# Minibinder design against Nannocystis ribosome-binding factor A

The target was ribosome-binding factor A from Nannocystis.

Target sequence: MDPAVLFGAALPSQARRKLDQLSRQVEERLSLVLAGEIDDPHVAALTLLGVEPEPGSGNLVVVLALPVGAGGDEAQVVMRRLDALRAYLRAEIAGAIHRKRTPNLVFRLVPSPLARDEEVEP

Starting binder sequence: MSQLLFISFESVILDEDAFKRRAEDAIELYFEKLKEKLPGFRIRIYVFASKSGDDATGYVIFKVDSREFTEEEREYVRRMAEEMAEDLAENQ

Computed backbone of the complex, before any changes:
Amino acid sequence: MDPAVLFGAALPSQARRKLDQLSRQVEERLSLVLAGEIDDPHVAALTLLGVEPEPGSGNLVVVLALPVGAGGDEAQVVMRRLDALRAYLRAEIAGAIHRKRTPNLVFRLVPSPLARDEEVEP
Amino acid sequence: MSQLLFISFESVILDEDAFKRRAEDAIELYFEKLKEKLPGFRIRIYVFASKSGDDATGYVIFKVDSREFTEEEREYVRRMAEEMAEDLAENQ
Repeated sequence: MDPAVLFGAALPSQARRKLDQLSRQVEERLSLVLAGEIDDPHVAALTLLGVEPEPGSGNLVVVLALPVGAGGDEAQVVMRRLDALRAYLRAEIAGAIHRKRTPNLVFRLVPSPLARDEEVEP
Repeated sequence: MSQLLFISFESVILDEDAFKRRAEDAIELYFEKLKEKLPGFRIRIYVFASKSGDDATGYVIFKVDSREFTEEEREYVRRMAEEMAEDLAENQ
């Protein structure tokens, strides 16, 4: 049995666990910045769904959902606005993480998802 | 304490409305499974998919938050997310 397959299939590798932790730290900081520091209405309308490592690179994929009813033209405008903010967002992340290098951000816009979000009573 | 699971799946979506109904049913099913085992948690489930020709790539995203979170609970959440992604990966 390939040891890499065993660790990947049954338990997260230590490297994957550290990447997941990094992704959560980045997601937490981006959530705050997008909610409180970005005044662009196109960006303010987005929902941050999550941050995941891009396979085979040092990049983090930032997954953002468009609001209900947004189309392809709106997605193009939003992407241009995010690209203009990339350096600022990367600098904010650099202040929040404890890494030698700040990962690059790759933005992925997705349509408004089917969702359920509830607190479960104790 | 929190857990975020971002599980991709591949599927063939021939009928988008049928897929939407399957996804809605799956969200309801897996939310109720998590609710039963995780009182006091905040549970968020998202599903989306994008077609490219006959094929589709989608994601199941579970975001789960609680004041306390055991390893058994974390394993349960992961198992449910993986099962949901497998359910949605089936062809129409």

All structures, and all verdicts on whether a mutation helped, hurt or preserved binding, came from computation rather than measurement.

## Trial 1: Arg42Val

Arg42, in the binder's second strand, formed a salt bridge with target Asp117 and lay against Glu119. The predicted affinity of the Arg42Val variant came out behind that of the starting sequence. No reliable binding arrangement emerged. Valine suits a strand, but it is short and uncharged, so it probably left this acidic stretch without a partner.

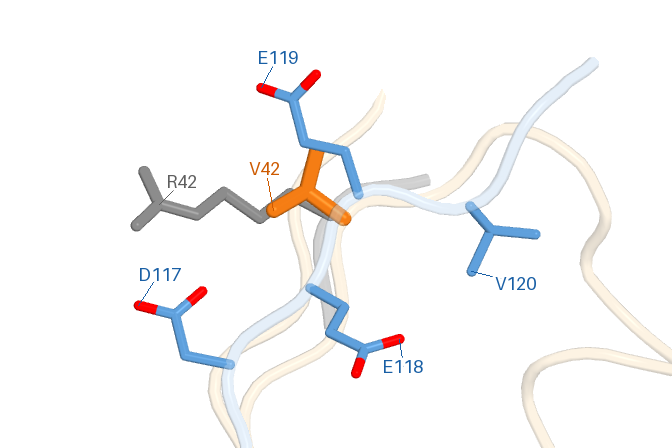
Arg42Val overlaid on the parent's pose near target Asp117 and Glu119, with the old side chain gray, the new one orange and target residues blue. Dashes in these pictures mark polar contacts in a single prediction; the text follows the consensus of the predictions, so the two can differ.

## Trial 2: Phe31Asn

Phe31, in the binder's first helix, rested against target Arg116 and Glu118. For the Phe31Asn variant, predicted binding deteriorated, and the complex could not be modelled with confidence. A small polar amide was probably a poor substitute for a hydrophobic group covering the aliphatic parts of those long side chains.

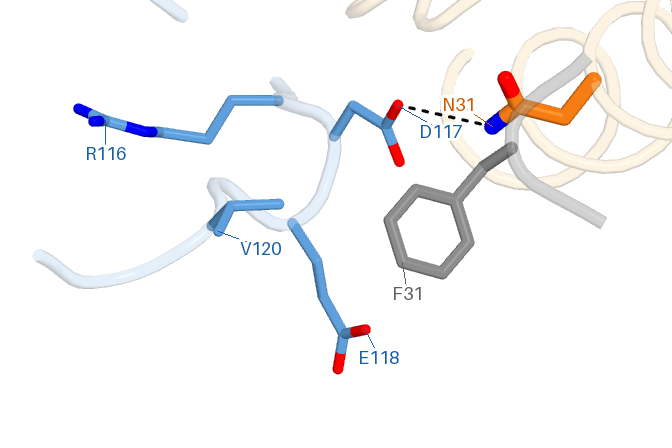
Phe31Asn with target Arg116, Asp117, Glu118 and Val120.

## Trial 3: Phe48Glu

Phe48, in the binder's second strand, contacted target Val110 and Pro113. Phe48Glu was predicted to give a looser binder than the parent sequence. Its placement on the target was uncertain. The mutation likely replaced useful hydrophobic contact with a charge that would be costly to bury against valine and proline.

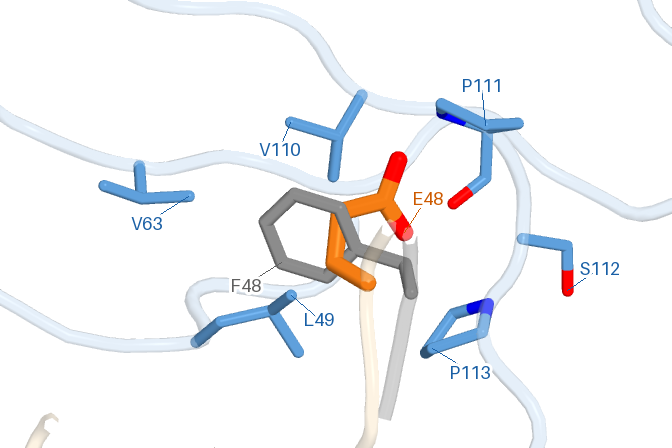
Phe48Glu overlaid on the parent's pose near target Val110, Pro111 and Pro113.

## Trial 4: Ile43Asn

Binder Ile43, also in the second strand, made a backbone hydrogen bond with target Glu118, and its side chain met Val120. The computed affinity of the Ile43Asn variant fell below the parent's, with no dependable model of the complex. Asparagine is polar and less inclined to form strands, so it may have weakened both the valine contact and the backbone pairing.

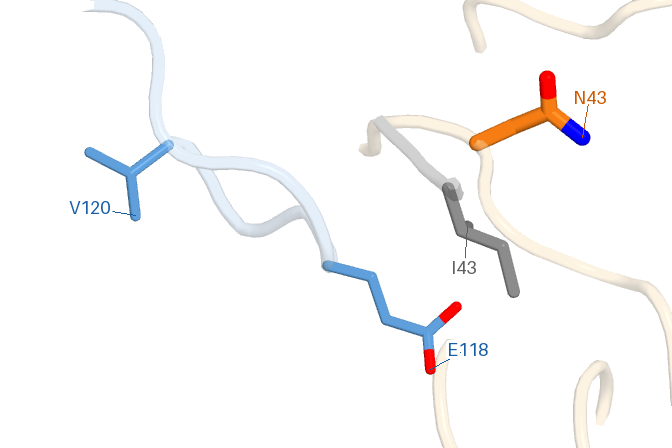
Ile43Asn with target Glu118 and Val120.

## Trial 5: Tyr46Phe

The ring of Tyr46, in the binder's second strand, sat against target Leu49, Pro113 and Ala115. For the Tyr46Phe variant, modelled binding worsened, and no convincing pose was found. Only a hydroxyl had been removed, and it had no identified hydrogen bond to the target, so the contacts did not explain this result.

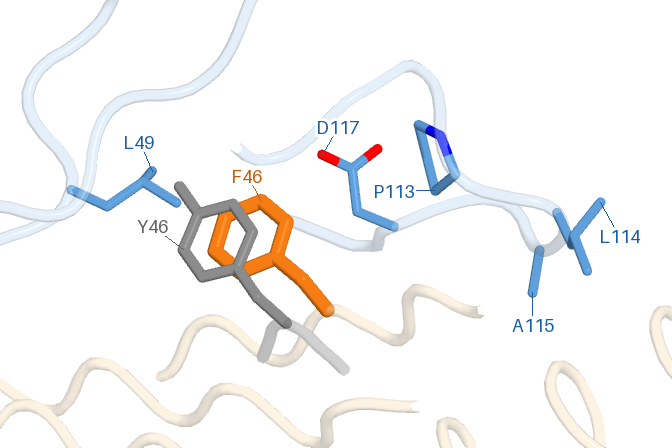
Tyr46Phe with target Leu49, Pro113 and Ala115.

## Trial 6: Phe41Trp

Phe41, early in the binder's second strand, was hydrogen-bonded to target Val120 backbone to backbone. Phe41Trp was expected to make the binder looser than its parent. The variant's position remained unresolved. The larger indole may have disturbed local packing and hence the strand's alignment, although the backbone contact alone could not establish this.

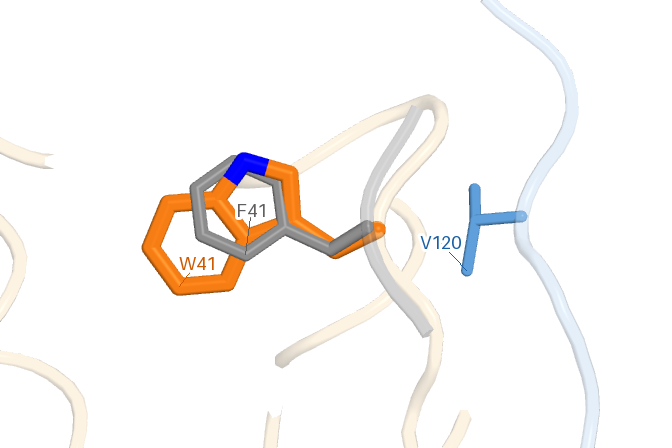
Phe41Trp overlaid on the parent's pose beside target Val120.

## Trial 7: Ser50Arg

Ser50, further along the same binder strand, only grazed target Pro111. Set against the parent sequence, the Ser50Arg variant came out behind in predicted affinity. It gave no trustworthy complex. A long cationic side chain may have been crowded here, or repelled by nearby target Arg108.

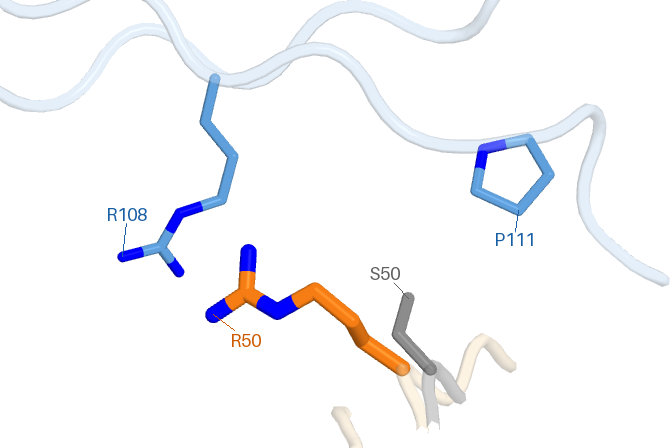
Ser50Arg overlaid on the parent's pose near target Arg108 and Pro111.

## Trial 8: Gly40Tyr/Arg42Tyr

Binder Gly40 began the second strand with a backbone hydrogen bond to target Val120, while binder Arg42 paired with Asp117 and touched Glu119. For the Gly40Tyr/Arg42Tyr variant, predicted binding declined, and the docking was uncertain. Loss of the salt bridge was a plausible cause, as in trial 1, but so was a bulky ring in place of glycine. The two effects could not be separated.

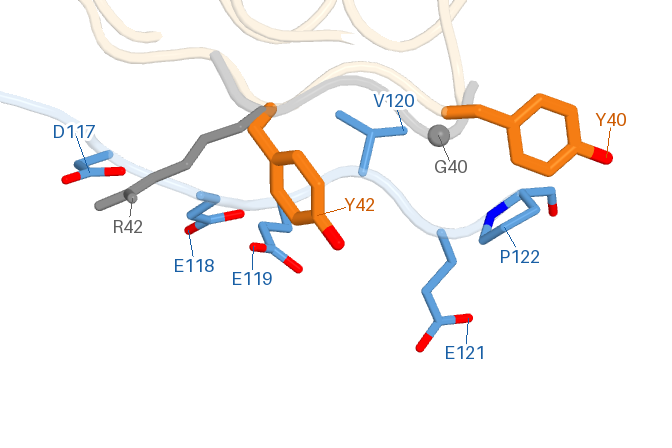
Gly40Tyr/Arg42Tyr overlaid on the parent's pose along target Asp117 to Pro122.

## Trial 9: Glu28Asp

Glu28, in the binder's first helix, made only marginal contact with target Arg116. Glu28Asp was predicted to give a tighter binder than the parent. Asp28 formed a salt bridge with Arg116, probably because the shorter side chain held the same charge in a better position to meet the guanidinium group. The mutation was carried forward.

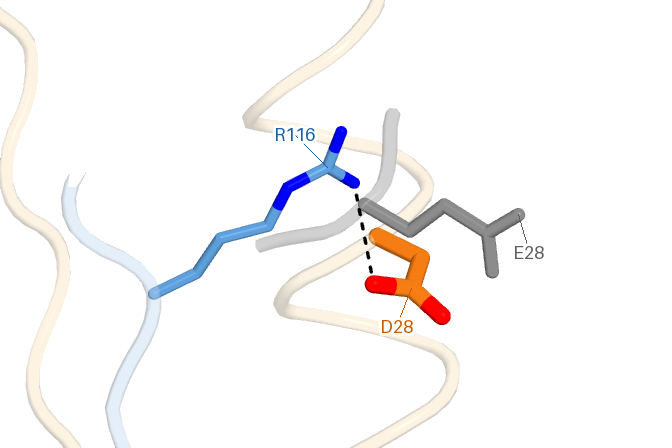
Glu28Asp with target Arg116.

## Trial 10: Leu4Met

Leu4, in a loop near the binder's N-terminus, lay against target strand residues Gly50 and Val51. The modelled affinity of the Leu4Met variant came out ahead of the parent's. Met4 instead contacted Arg24 in a target helix, which its longer, unbranched side chain may have reached more easily. The parent sequence now carried Leu4Met/Glu28Asp.

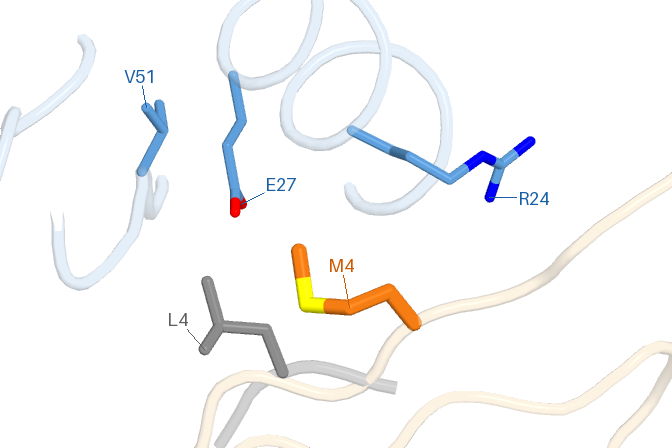
Leu4Met near target Arg24, Glu27 and Val51, with the earlier binder overlaid on the new pose.

## Trial 11: Lys63Arg

Lys63, in the binder's third strand, formed a salt bridge with target Glu27 and both touched Leu49 and hydrogen-bonded to its backbone. For the Lys63Arg variant, computed binding deteriorated. Arg63 nevertheless kept those interactions and added a hydrogen bond to the backbone of target Leu48, while binder Phe6 gained contact with target Leu49. The contacts did not account for the decline, and lysine was retained.

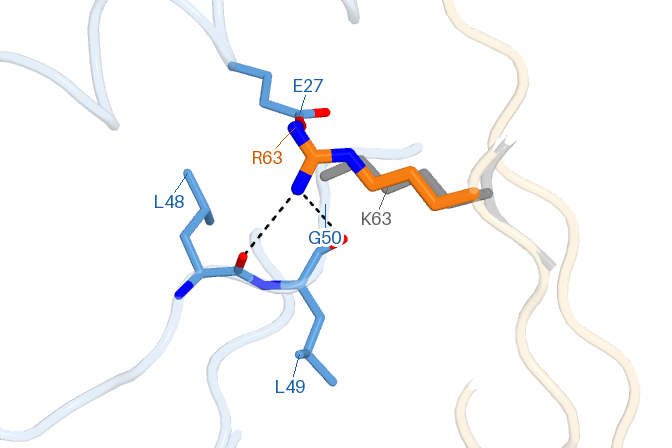
Lys63Arg with target Glu27, Leu48, Leu49 and Gly50.

## Trial 12: Glu24Arg

Glu24, in the binder's first helix, leaned on target Leu114. Glu24Arg left the binder, by prediction, neither tighter nor looser. Arg24 of the binder kept the leucine contact and hydrogen-bonded to the backbone of target Ala115. Either residue could presumably offer its aliphatic stem to leucine, and the new bond may have been offset by placing a positive charge near target Arg116. The parent was unchanged.

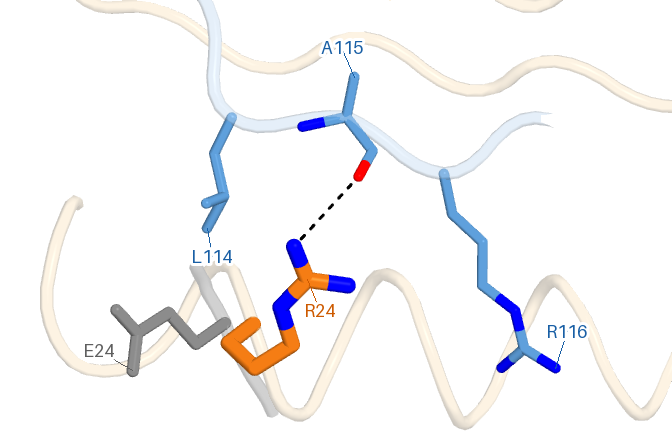
Glu24Arg with target Leu114, Ala115 and Arg116.

## Trial 13: Phe48Tyr

In the current parent, binder Phe48 touched target Val110, Pro111 and Pro113. The predicted affinity of the Phe48Tyr variant came out about even with the parent's. Tyr48 preserved these contacts and also reached target Leu49. Unlike glutamate, it kept an aromatic face against the nonpolar patch, which likely explained why it was tolerated. It was not adopted.

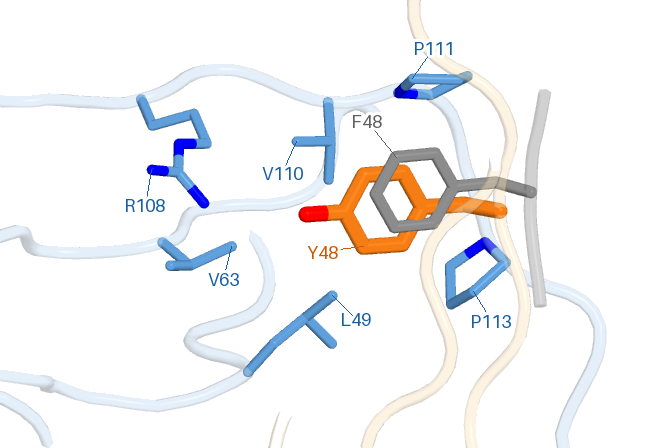
Phe48Tyr with target Leu49, Val110, Pro111 and Pro113.

## Trial 14: Tyr46Phe

This mutation was tested again, now in the Leu4Met/Glu28Asp parent, where binder Tyr46 still met target Leu49, Pro113 and Ala115. Predicted binding persisted essentially unchanged. Phe46 made the same contacts, suggesting that the ring supplied them without help from the hydroxyl. The contrast with trial 5 may have reflected a parent better able to absorb a small change. Tyrosine stayed.

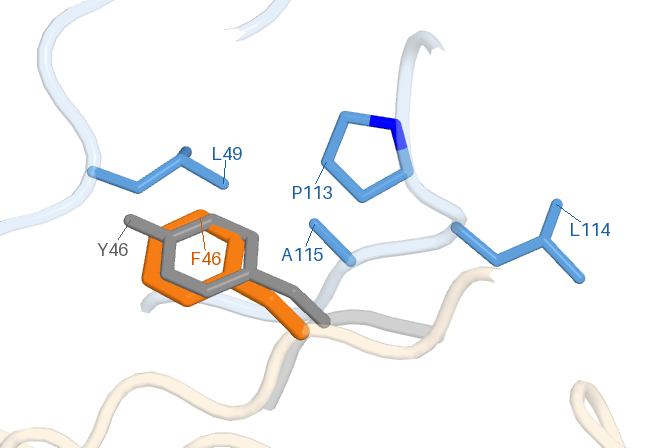
Tyr46Phe with target Leu49, Pro113, Leu114 and Ala115.

## Trial 15: Ala23Tyr

Ala23, in the binder's first helix, just brushed target Leu114. Ala23Tyr was predicted to make a far looser binder than the parent. No credible bound arrangement was obtained. There was probably too little room for a ring, which could have displaced Leu114 or disrupted the binder's own packing.

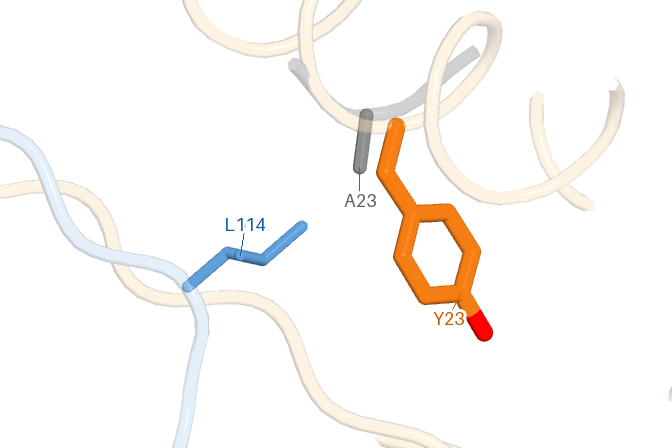
Ala23Tyr with target Leu114.

## Trial 16: Phe48Trp

Binder Phe48 again started out against target Val110, Pro111 and Pro113. The computed affinity of the Phe48Trp variant was roughly level with the parent's. Trp48 added contact with target Leu49, while binder Phe6 lost contact with target Gly50. The patch appeared to accept a larger aromatic group, but the gain and loss may have cancelled. The parent kept phenylalanine.

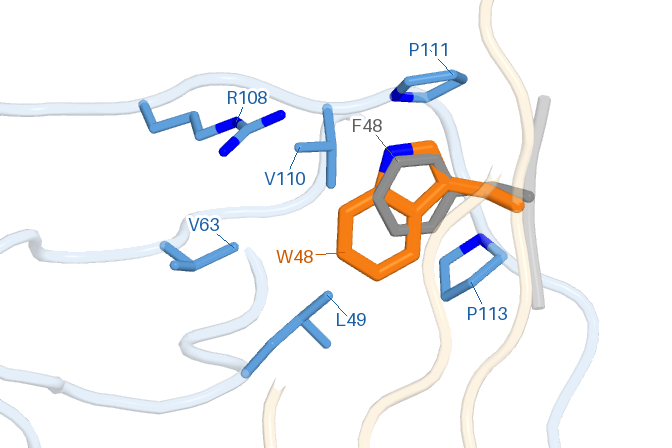
Phe48Trp with target Leu49, Val63, Val110, Pro111 and Pro113.

## Trial 17: Phe31Leu/Arg78Tyr

Binder Phe31 lay against target Arg116 and Glu118, whereas Arg78, in the binder's second helix, had no consistent target contact. For the Phe31Leu/Arg78Tyr variant, predicted binding improved. Leu31 kept the ring's partners, Tyr78 met target Pro12, and the pose shifted. Binder Ile27 gained contact with target Ala115, and binder Lys35 came against target Glu118 and formed a salt bridge with it. Binder Glu32 lost its salt bridge to target Arg116.

Leucine, unlike asparagine, preserved hydrophobic character at position 31, and its smaller size may have let the helix settle differently. Neither mutation was tested alone, so neither could be credited with the gain. Both entered the parent sequence.

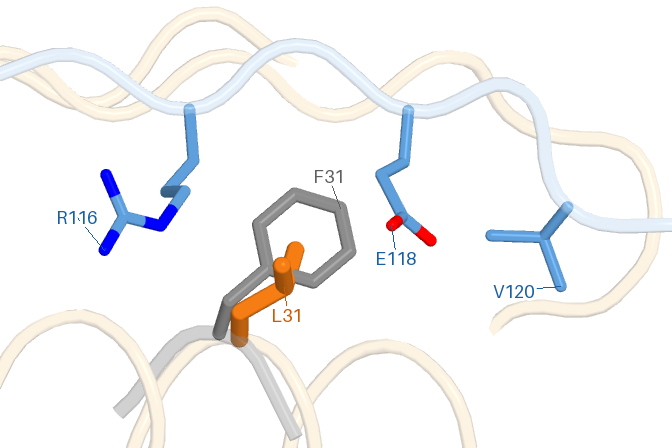
Phe31Leu with target Arg116, Glu118 and Val120.

## Trial 18: Phe48Trp

In the new parent, binder Phe48 contacted target Val110 and Pro113. Phe48Trp was predicted to make this parent a tighter binder. Trp48 kept those partners and extended to target Leu49, Val63 and Pro111, although a salt bridge between binder Glu71 and target Arg17 disappeared. The shifted pose may have let the indole cover the hydrophobic patch more fully than in trial 16, where it had not reached Val63. The mutation was kept.

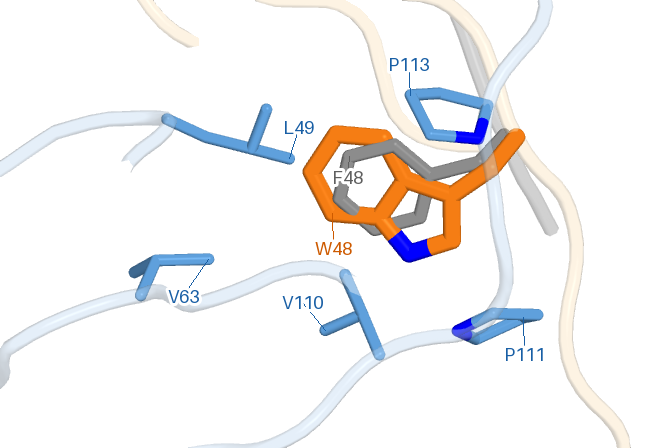
Phe48Trp with target Leu49, Val63, Val110, Pro111 and Pro113.

## Final design

The best design was Leu4Met/Glu28Asp/Phe31Leu/Phe48Trp/Arg78Tyr. Its predicted binding was far better than that of the starting sequence, and its interface was modelled with confidence.

Final binder sequence: MSQMLFISFESVILDEDAFKRRAEDAIDLYLEKLKEKLPGFRIRIYVWASKSGDDATGYVIFKVDSREFTEEEREYVYRMAEEMAEDLAENQ

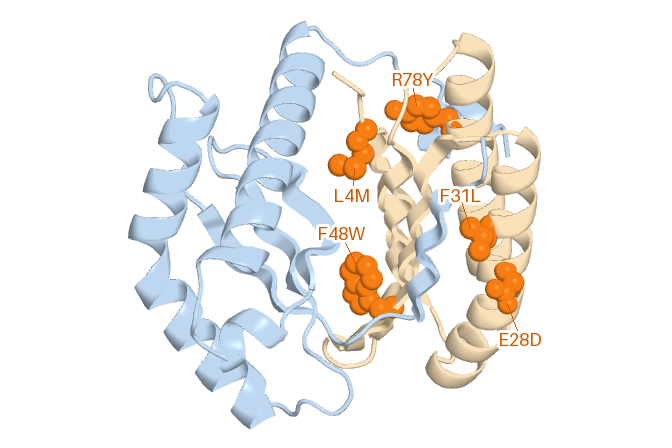
The whole final complex, with the target pale blue, the binder pale orange and side chains that differ from the start as orange spheres.

## What the predictions favored

The predictions favored a binder strand paired with the target's C-terminal strand, from Leu114 to Glu121, through the backbones of binder Gly40, Phe41, Ile43, Ile45 and Val47. Along it, they preferred arginine at binder position 42 opposite target Asp117, and hydrophobic isoleucine at 43 against target Val120. Aromatic rings at binder positions 46 and 48 covered the nonpolar surface around target Leu49, Val110 and Pro113. Tyrosine was the safer choice at 46, and tryptophan led at 48 only once Phe31Leu/Arg78Tyr was present.

On the binder's first helix, the models favored a short acidic residue at 28 for target Arg116 and a hydrophobic residue at 31, with Lys35 pairing with target Glu118. Position 24 tolerated either charge tested. Elsewhere, methionine was preferred at binder position 4, against target Arg24, and lysine at 63, opposite target Glu27.

The changes to avoid, by these predictions, were small polar or charged replacements at binder positions 31, 43 and 48, loss of the charge at 42, and added bulk at 23, 41, 50 and possibly 40. Extra contacts did not always improve predicted binding, and the same mutation could fare differently in different parent sequences.